# Redesigning a minibinder for a Leotiomycetes AB hydrolase-1 domain-containing protein

Target sequence: MSTKPSEYQFMLEALATNTNGLLHEIGIANATIMGHSMGGMLAGRYALMFPAETNRLVMVDPLGLENCIRNYQQSTYYSGTWEDSYDVWVYMLLSIYEGPLGDRFAWNMAATTDMVFTQPIIYELPNLKMESLLVVGDKDNTAIGKAWAPEAVKPLLGHYEILGKQVSAPIPGCTLVEFPELGHSPQIQDPESFHTVLLNWLP

Starting minibinder: GLSEEEKFYLYLFRHFLRRRLPDLSPEEVEKYARYALKPVNNPNPEDFTEEELEIVEFMIEQARENGAFVILP

Computed backbone of the complex, before any changes:
């Protein structure tokens, strides 16, 4: 099993570029982009790459709001080097690839984990140029790779009620909507409330 | 039945039809929103009536003029 294959380095950007190319082929010059979870991370990446072609951005419980590799590095007892933190990350990827569903399901989970760990959007989100909506469920505790985190780090990961506030504050023109009783998929858990928020926010 | 994604697209299509064609009755909004949804599950243009194609073309032109709403997977 290879470690980090080179094709993972550009997967998120390649997906965004392919989406942009498709819209151009059908004559659509501008779009409001929405995504949930991994799609929310992709939507954020798209808006950062194509700001002149993005009317508005909607991110629903997006991935990529925390830097899992840096968190692991900063929390190690031994003040581990950057290479030690990469060993933990590599071990997580190998465990996913070598799992009992190593074919399609393990590959999809490994690709998702790799993109979240290596291509987080949190440091670039303040550069967004359009109006954006960040929707979070305050009960969302999603943290990719949490099972492999050091025990001291696990309680720090996946707190969307904190992440939503921290991430939206430096983003110009970002509206934060929190659902206090909802989790990772507010649009599925309470579709009427989600649709009302979204449609009232749209122009 | 409709998937959750299809239900969400219907909410969007109703919203845009009400805004762009405000004289439509509620029955016409629902009918035309379902026409706008039809291409998702039916790629063959021969299966469309002239009225269905007119609504699909209208929605595409609205997307070209005013921007699309795109949901990324």
């Amino acid at each position: 099993m290879s470690t980090k294959p080179s094709e993972y380095q550009f997967m998120l950007e390649a997906l965004a570029t392919n989406t942009n190319g498709l819209l151009h082929e059908i004559g659509i010059a501008n779009a409001t982009i929405m995504g949930h979870s991994m799609g929310g991370m992709l939507a954020g990446r798209y808006a950062l790459m194509f700001p002149a072609e993005t009317n508005r951005l909607v991110m629903v419980d997006p991935l990529g709001l925390e830097n899992c590799i840096r968190n692991y590095q900063q929390s190690t007892y031994y003040s581990g080097t950057w290479e030690d933190s990469y060993d933990v990350w590599v071990y997580m990827l190998l465990s996913i690839y070598e799992g009992p569903l190593g074919d399609r399901f393990a590959w999809n989970m490994a690709a998702t984990t790799d993109m979240v760990f290596t291509q987080p959007i949190i440091y670039e989100l303040p550069n967004l140029k359009m109006e954006s909506l960040l929707v979070v469920g305050d009960k969302d505790n999603t943290a990719i790779g949490k099972a492999w985190a050091p025990e001291a780090v696990k309680p720090l990961l996946g707190h969307y009620e904190i992440l939503g506030k921290q991430v939206s504050a430096p983003i110009p023109g970002c509206t934060l909507v929190e659902f206090p009783e909802l989790g990772h998929s507010p649009q599925i858990q309470d579709p009427e409330s989600f649709h009302t928020v979204l449609l009232n926010w749209l122009p | 039945g409709l998937s959750e994604e299809e239900k969400f697209y219907l909410y969007l299509f109703r919203h845009f039809l009400r805004r762009r064609l405000p004289d439509l009755s509620p029955e016409e909004v629902e009918k035309y929103a379902r026409y706008a949804l039809k291409p998702v599950n039916n790629p063959n243009p021969e299966d469309f009536t002239e009225e269905e194609l007119e609504i699909v073309e209208f929605m595409i032109e609205q997307a070209r003029e005013n921007g699309a709403f795109v949901i990324l997977p």

Every structure and change in binding described here is computed, not observed in an experiment.

## L12Y, R64L and L72M

Of the starting design and this mutant, the better predicted binder is the starting design. There, binder Leu12 grazes target Leu199 and Leu202, Arg64 hydrogen-bonds to the backbone of target Ile26, and Leu72 rests on target Ile33, Leu42 and Ala43. The mutant has no reliable pose, and no single replacement can be blamed.

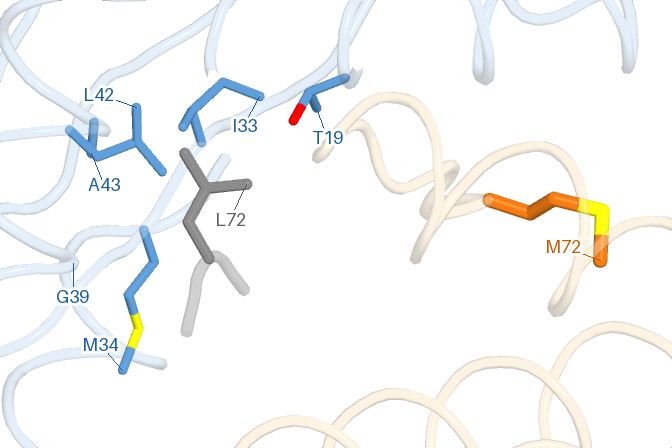
L72M overlaid on the earlier pose near target Ile33, Leu42 and Ala43, with the old side chain gray, the new orange and the target blue. Dashes in these pictures mark polar contacts in a single prediction; only those that persist from model to model count as bonds in the text.

## Y11T and L72M

Predicted affinity goes up, and both replacements carry forward. In the binder's first helix, Thr11 touches target His195 as tyrosine did. Flexible Met72 keeps leucine's contacts and adds target Thr19, Gly39 and Tyr46. The binder shifts, bringing its Pro73 against target Gly39 and Leu42. Either replacement could drive the gain.

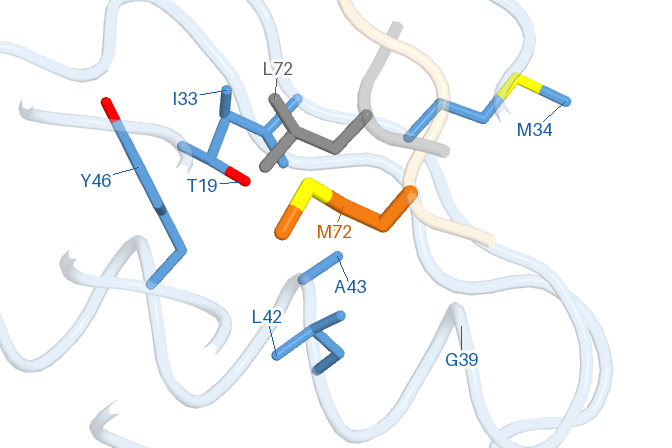
L72M among target Thr19, Ile33, Gly39, Leu42, Ala43 and Tyr46.

## H15M

Modelled engagement of the target drops sharply compared with the best design so far. Binder His15 lies against target Leu199, and with methionine no dependable pose emerges. Methionine should suit a leucine neighbor, so the ring's shape or polarity may matter.

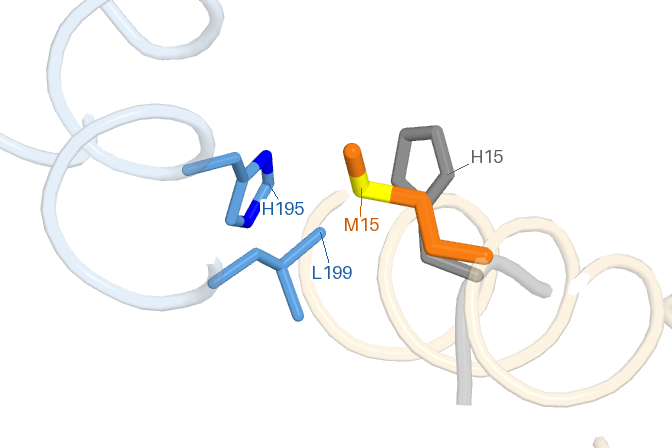
H15M with target His195 and Leu199.

## F16V and A36L

This mutant is predicted to bind far more weakly than the best design so far. Binder Phe16 covers target Leu199 and Leu202, while Ala36, in the second helix, brushes target Met92. Neither new residue holds a contact, and the pose moves. Valine may be too short, though A36L could also contribute.

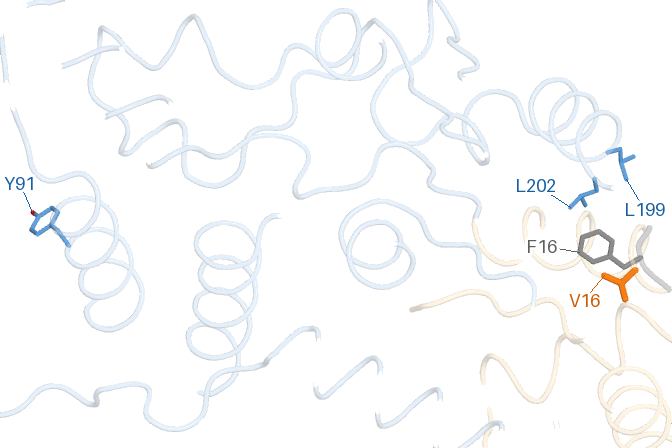
F16V with target Tyr91, Leu199 and Leu202.

## V70I

Under V70I, predicted binding is worse. In the binder's strand, both side chains meet target Leu23 and Ile33, and the backbone stays paired with target Thr32 and Met34. The pose shifts, but these unchanged contacts don't explain the loss.

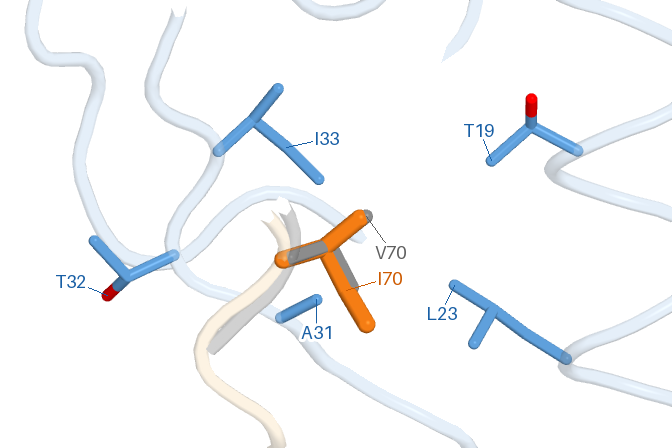
V70I beside target Leu23, Thr32 and Ile33.

## E4Y

Between this mutant and the best design so far, the prediction strongly favors the latter. Binder Glu4, early in the first helix, only skims target Ile188. Tyrosine leaves the pose uncertain, so perhaps its bulk fits poorly in this version of the binder.

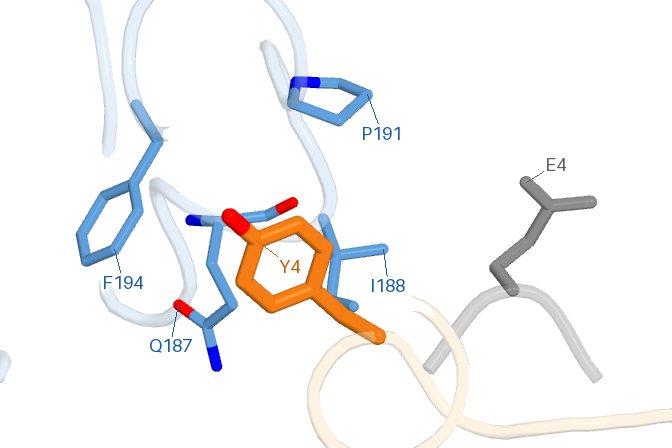
E4Y overlaid on the earlier pose near target Gln187, Ile188 and Phe194.

## R19M and G67D

Predicted affinity falls steeply. Binder Arg19 hydrogen-bonds to the backbone of target Leu199 and Pro203, bonds a methionine side chain cannot donate. Binder Gly67 sits in a loop near target Asn30 and Asn55, where aspartate adds charge and restricts the backbone. Either change could explain the lack of a credible pose.

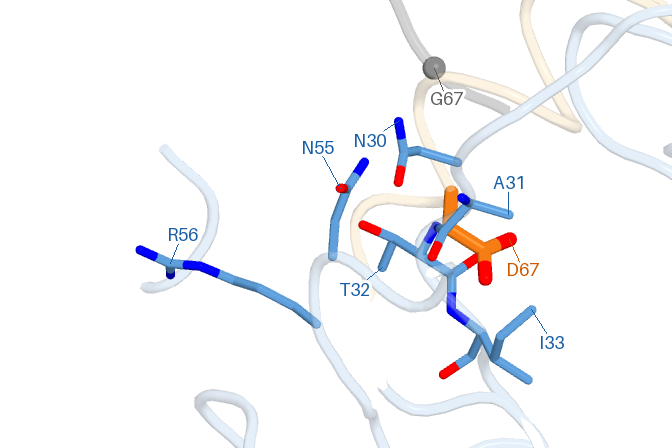
G67D overlaid on the earlier pose near target Asn30 and Asn55.

## L12S, N41I and I60F

Engagement of the target weakens in the model. Binder position 12 trades packing on target His195 and Leu198 for a hydrogen bond to His195. Binder Ile41 loses asparagine's faint touch on target Asp87, while Phe60 sits more firmly on target Ile26. The pose shifts, and lost hydrophobic packing at 12 may outweigh the new contacts.

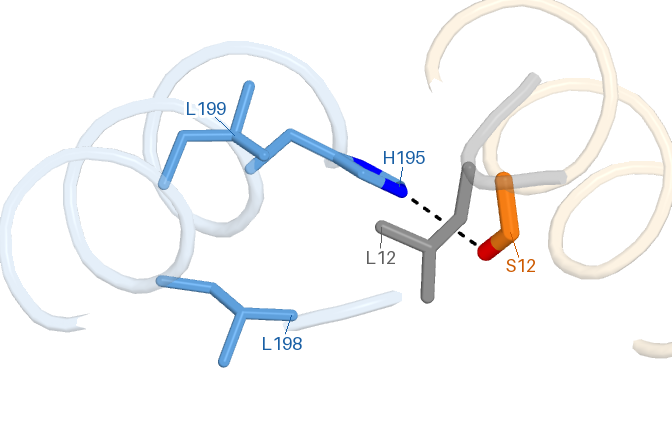
L12S with target His195, Leu198 and Leu199.

## E4I, Y9M and L17F

Against the best design so far, this mutant is expected to bind much more weakly. Beforehand, binder Glu4 grazes target Ile188, Tyr9 leans on target Trp89, and Leu17 has no lasting target contact. Losing the aromatic pairing might hurt, but there is no trustworthy new pose to check.

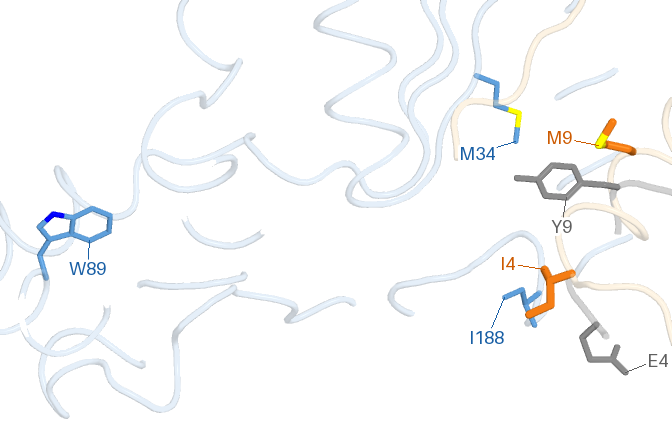
Y9M and E4I with target Met34, Trp89 and Ile188.

## T11Q and F16V

With these replacements, predicted binding is far worse. Binder Gln11 hardly reaches target His195, where threonine packed, and Val16 again lets go of target Leu199 and Leu202. The pose shifts, and binder Phe8 loses His195 too. Two large losses sharing F16V cast suspicion on it, although it is never tested alone.

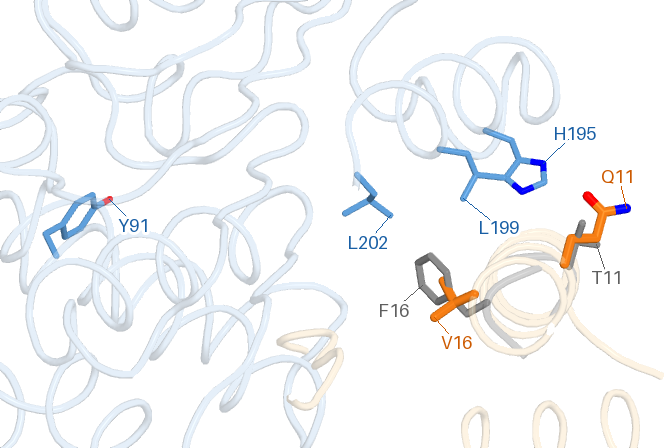
T11Q and F16V with target His195, Leu199 and Leu202.

## F8L

Of this mutant and the best design so far, the mutant is the better predicted binder, so Leu8 stays. Binder Phe8 touches target Gln187, Pro191, Phe194 and His195; leucine keeps the last two and reaches target Met34. As the pose adjusts, binder Thr11 hydrogen-bonds to target His195 and meets Leu199, while binder Pro73 loses its contacts. The smaller hydrophobic side chain may let the helix seat better.

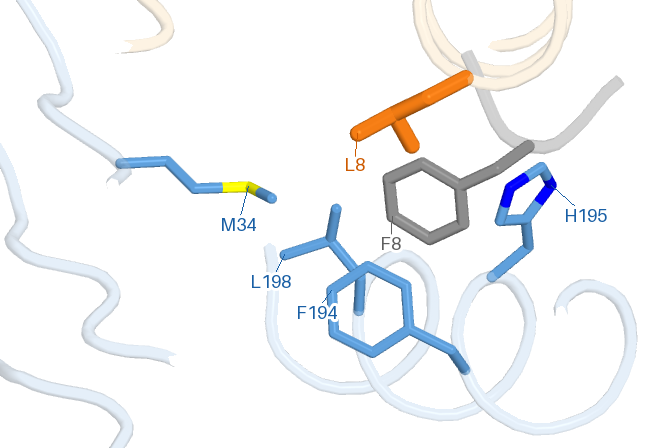
F8L with target Met34, Phe194, His195 and Leu198, the old binder overlaid on the new pose.

## L8Q

Predicted affinity plunges, and no convincing pose remains. Binder Leu8 nestles against target Met34, Phe194 and His195. Glutamine is similar in size but polar, and burying its amide in this largely greasy patch is probably costly.

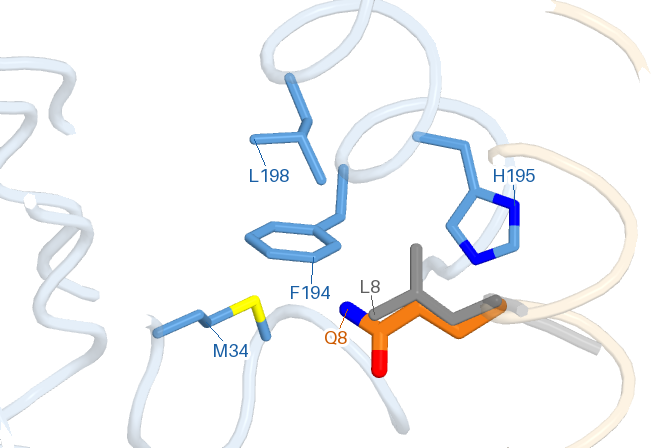
L8Q overlaid on the earlier pose near target Met34, Phe194, His195 and Leu198.

## E4Y, V70I and M72L

Modelled engagement of the target strengthens, and all three replacements carry forward. Binder Tyr4 adds target Gln187 to the Ile188 contact that glutamate now makes. Ile70 keeps valine's partners, and Leu72 keeps methionine's except target Gly39. Binder Leu8 and Phe69 both gain target Leu198, with Leu8 leaving Phe194.

E4Y and V70I each hurt alone, before F8L. Their effects may depend on Leu8, Leu72 or each other, and the credit cannot be divided.

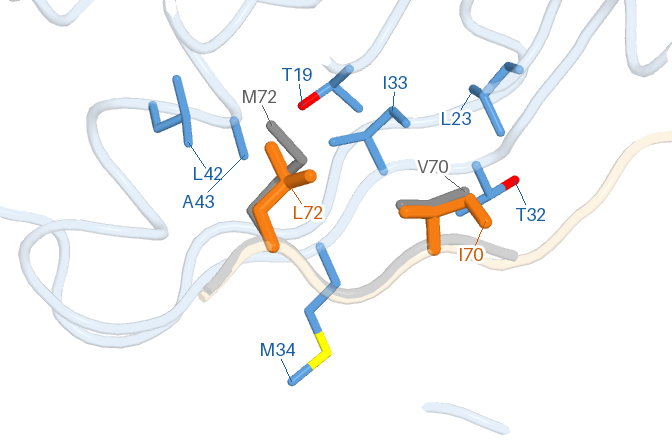
M72L and V70I with target Thr19, Leu23, Ile33, Leu42 and Ala43.

## R64K

This mutant and the best design so far are predicted to bind about equally, and Arg64 stays. In the binder's third helix, lysine still touches target Gly27 but drops the hydrogen bond to the backbone of target Ile26. That bond seems to contribute little.

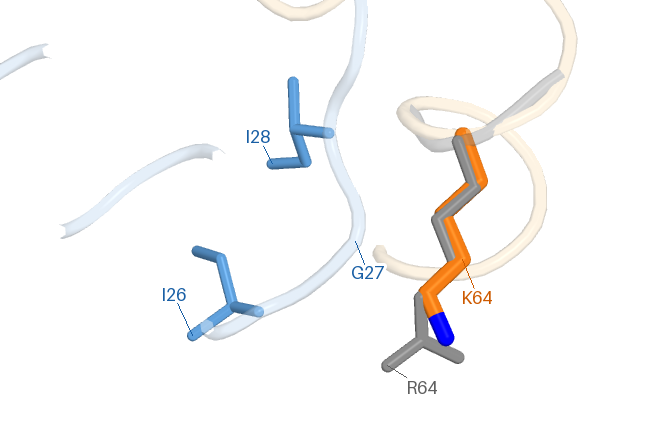
R64K beside target Ile26, Gly27 and Ile28.

## F69I and I71L

Under this pair, computed binding is worse. In the binder's strand, Phe69 spans target Thr32, Met34, Leu198 and Leu202, whereas isoleucine reaches only Thr32 and Leu202. Binder Leu71 firms up a contact with target Met34, but Leu8 loses target Leu198. The missing ring is a plausible cause.

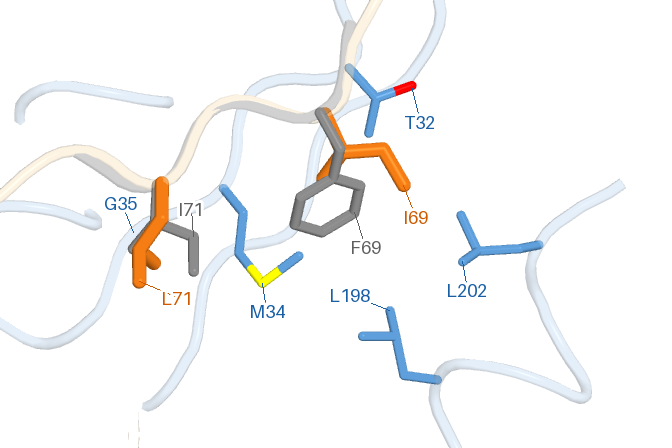
F69I and I71L with target Thr32, Met34, Leu198 and Leu202.

## Y4V, K7R and F69L

Of this mutant and the best design so far, the latter is the better predicted binder. Binder Val4 keeps target Ile188 but loses Gln187, and Arg7, like lysine, only brushes the target. Binder Leu69 gives up target Met34 and Leu198, as isoleucine did. Binder Leu8 swaps target Leu198 for Phe194, and Ile71 gains target Met34. This again hints that the ring at 69 matters, without isolating it.

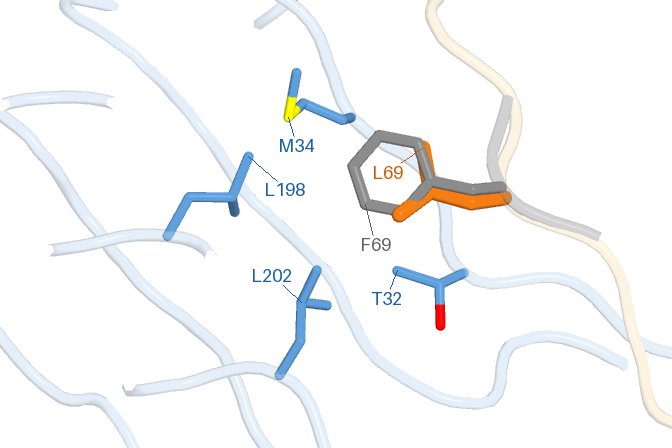
F69L with target Thr32, Met34, Leu198 and Leu202.

## What this target wants

The best design overall carries E4Y, F8L, Y11T and V70I. It has a confidently modelled interface and is predicted to bind far better than the start.

Final sequence: GLSYEEKLYLTLFRHFLRRRLPDLSPEEVEKYARYALKPVNNPNPEDFTEEELEIVEFMIEQARENGAFIILP

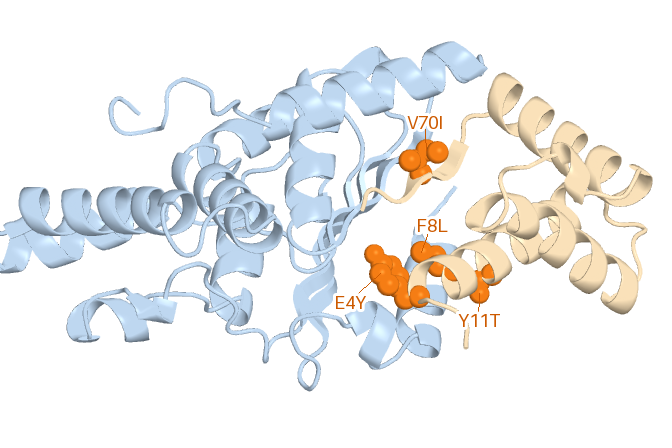
The final complex, with the target pale blue, the binder pale orange and side chains changed from the start as orange spheres.

The predictions favor a binder strand whose positions 68, 70 and 72 pair with the target backbone from Asn30 to Met34. Its side chains are hydrophobic: Ile70 on target Leu23 and Ile33, Leu72 on target Leu42 and Ala43, and aromatic Phe69 bridging target Met34 and Leu198. Nearby, binder position 64 accepts arginine or lysine.

On the binder's first helix, they favor leucine at 8, compact polar threonine at 11 beside target His195, histidine at 15 on target Leu199, and arginine at 19 reaching the backbone of target Pro203. Tyr4 and Ile70 are supported only in the final combination.

The clearest things to avoid are glutamine at binder position 8 and methionine at 15. Shrinking binder Leu12, Phe16 or Phe69 also looks unfavorable, though that evidence comes only from combined replacements.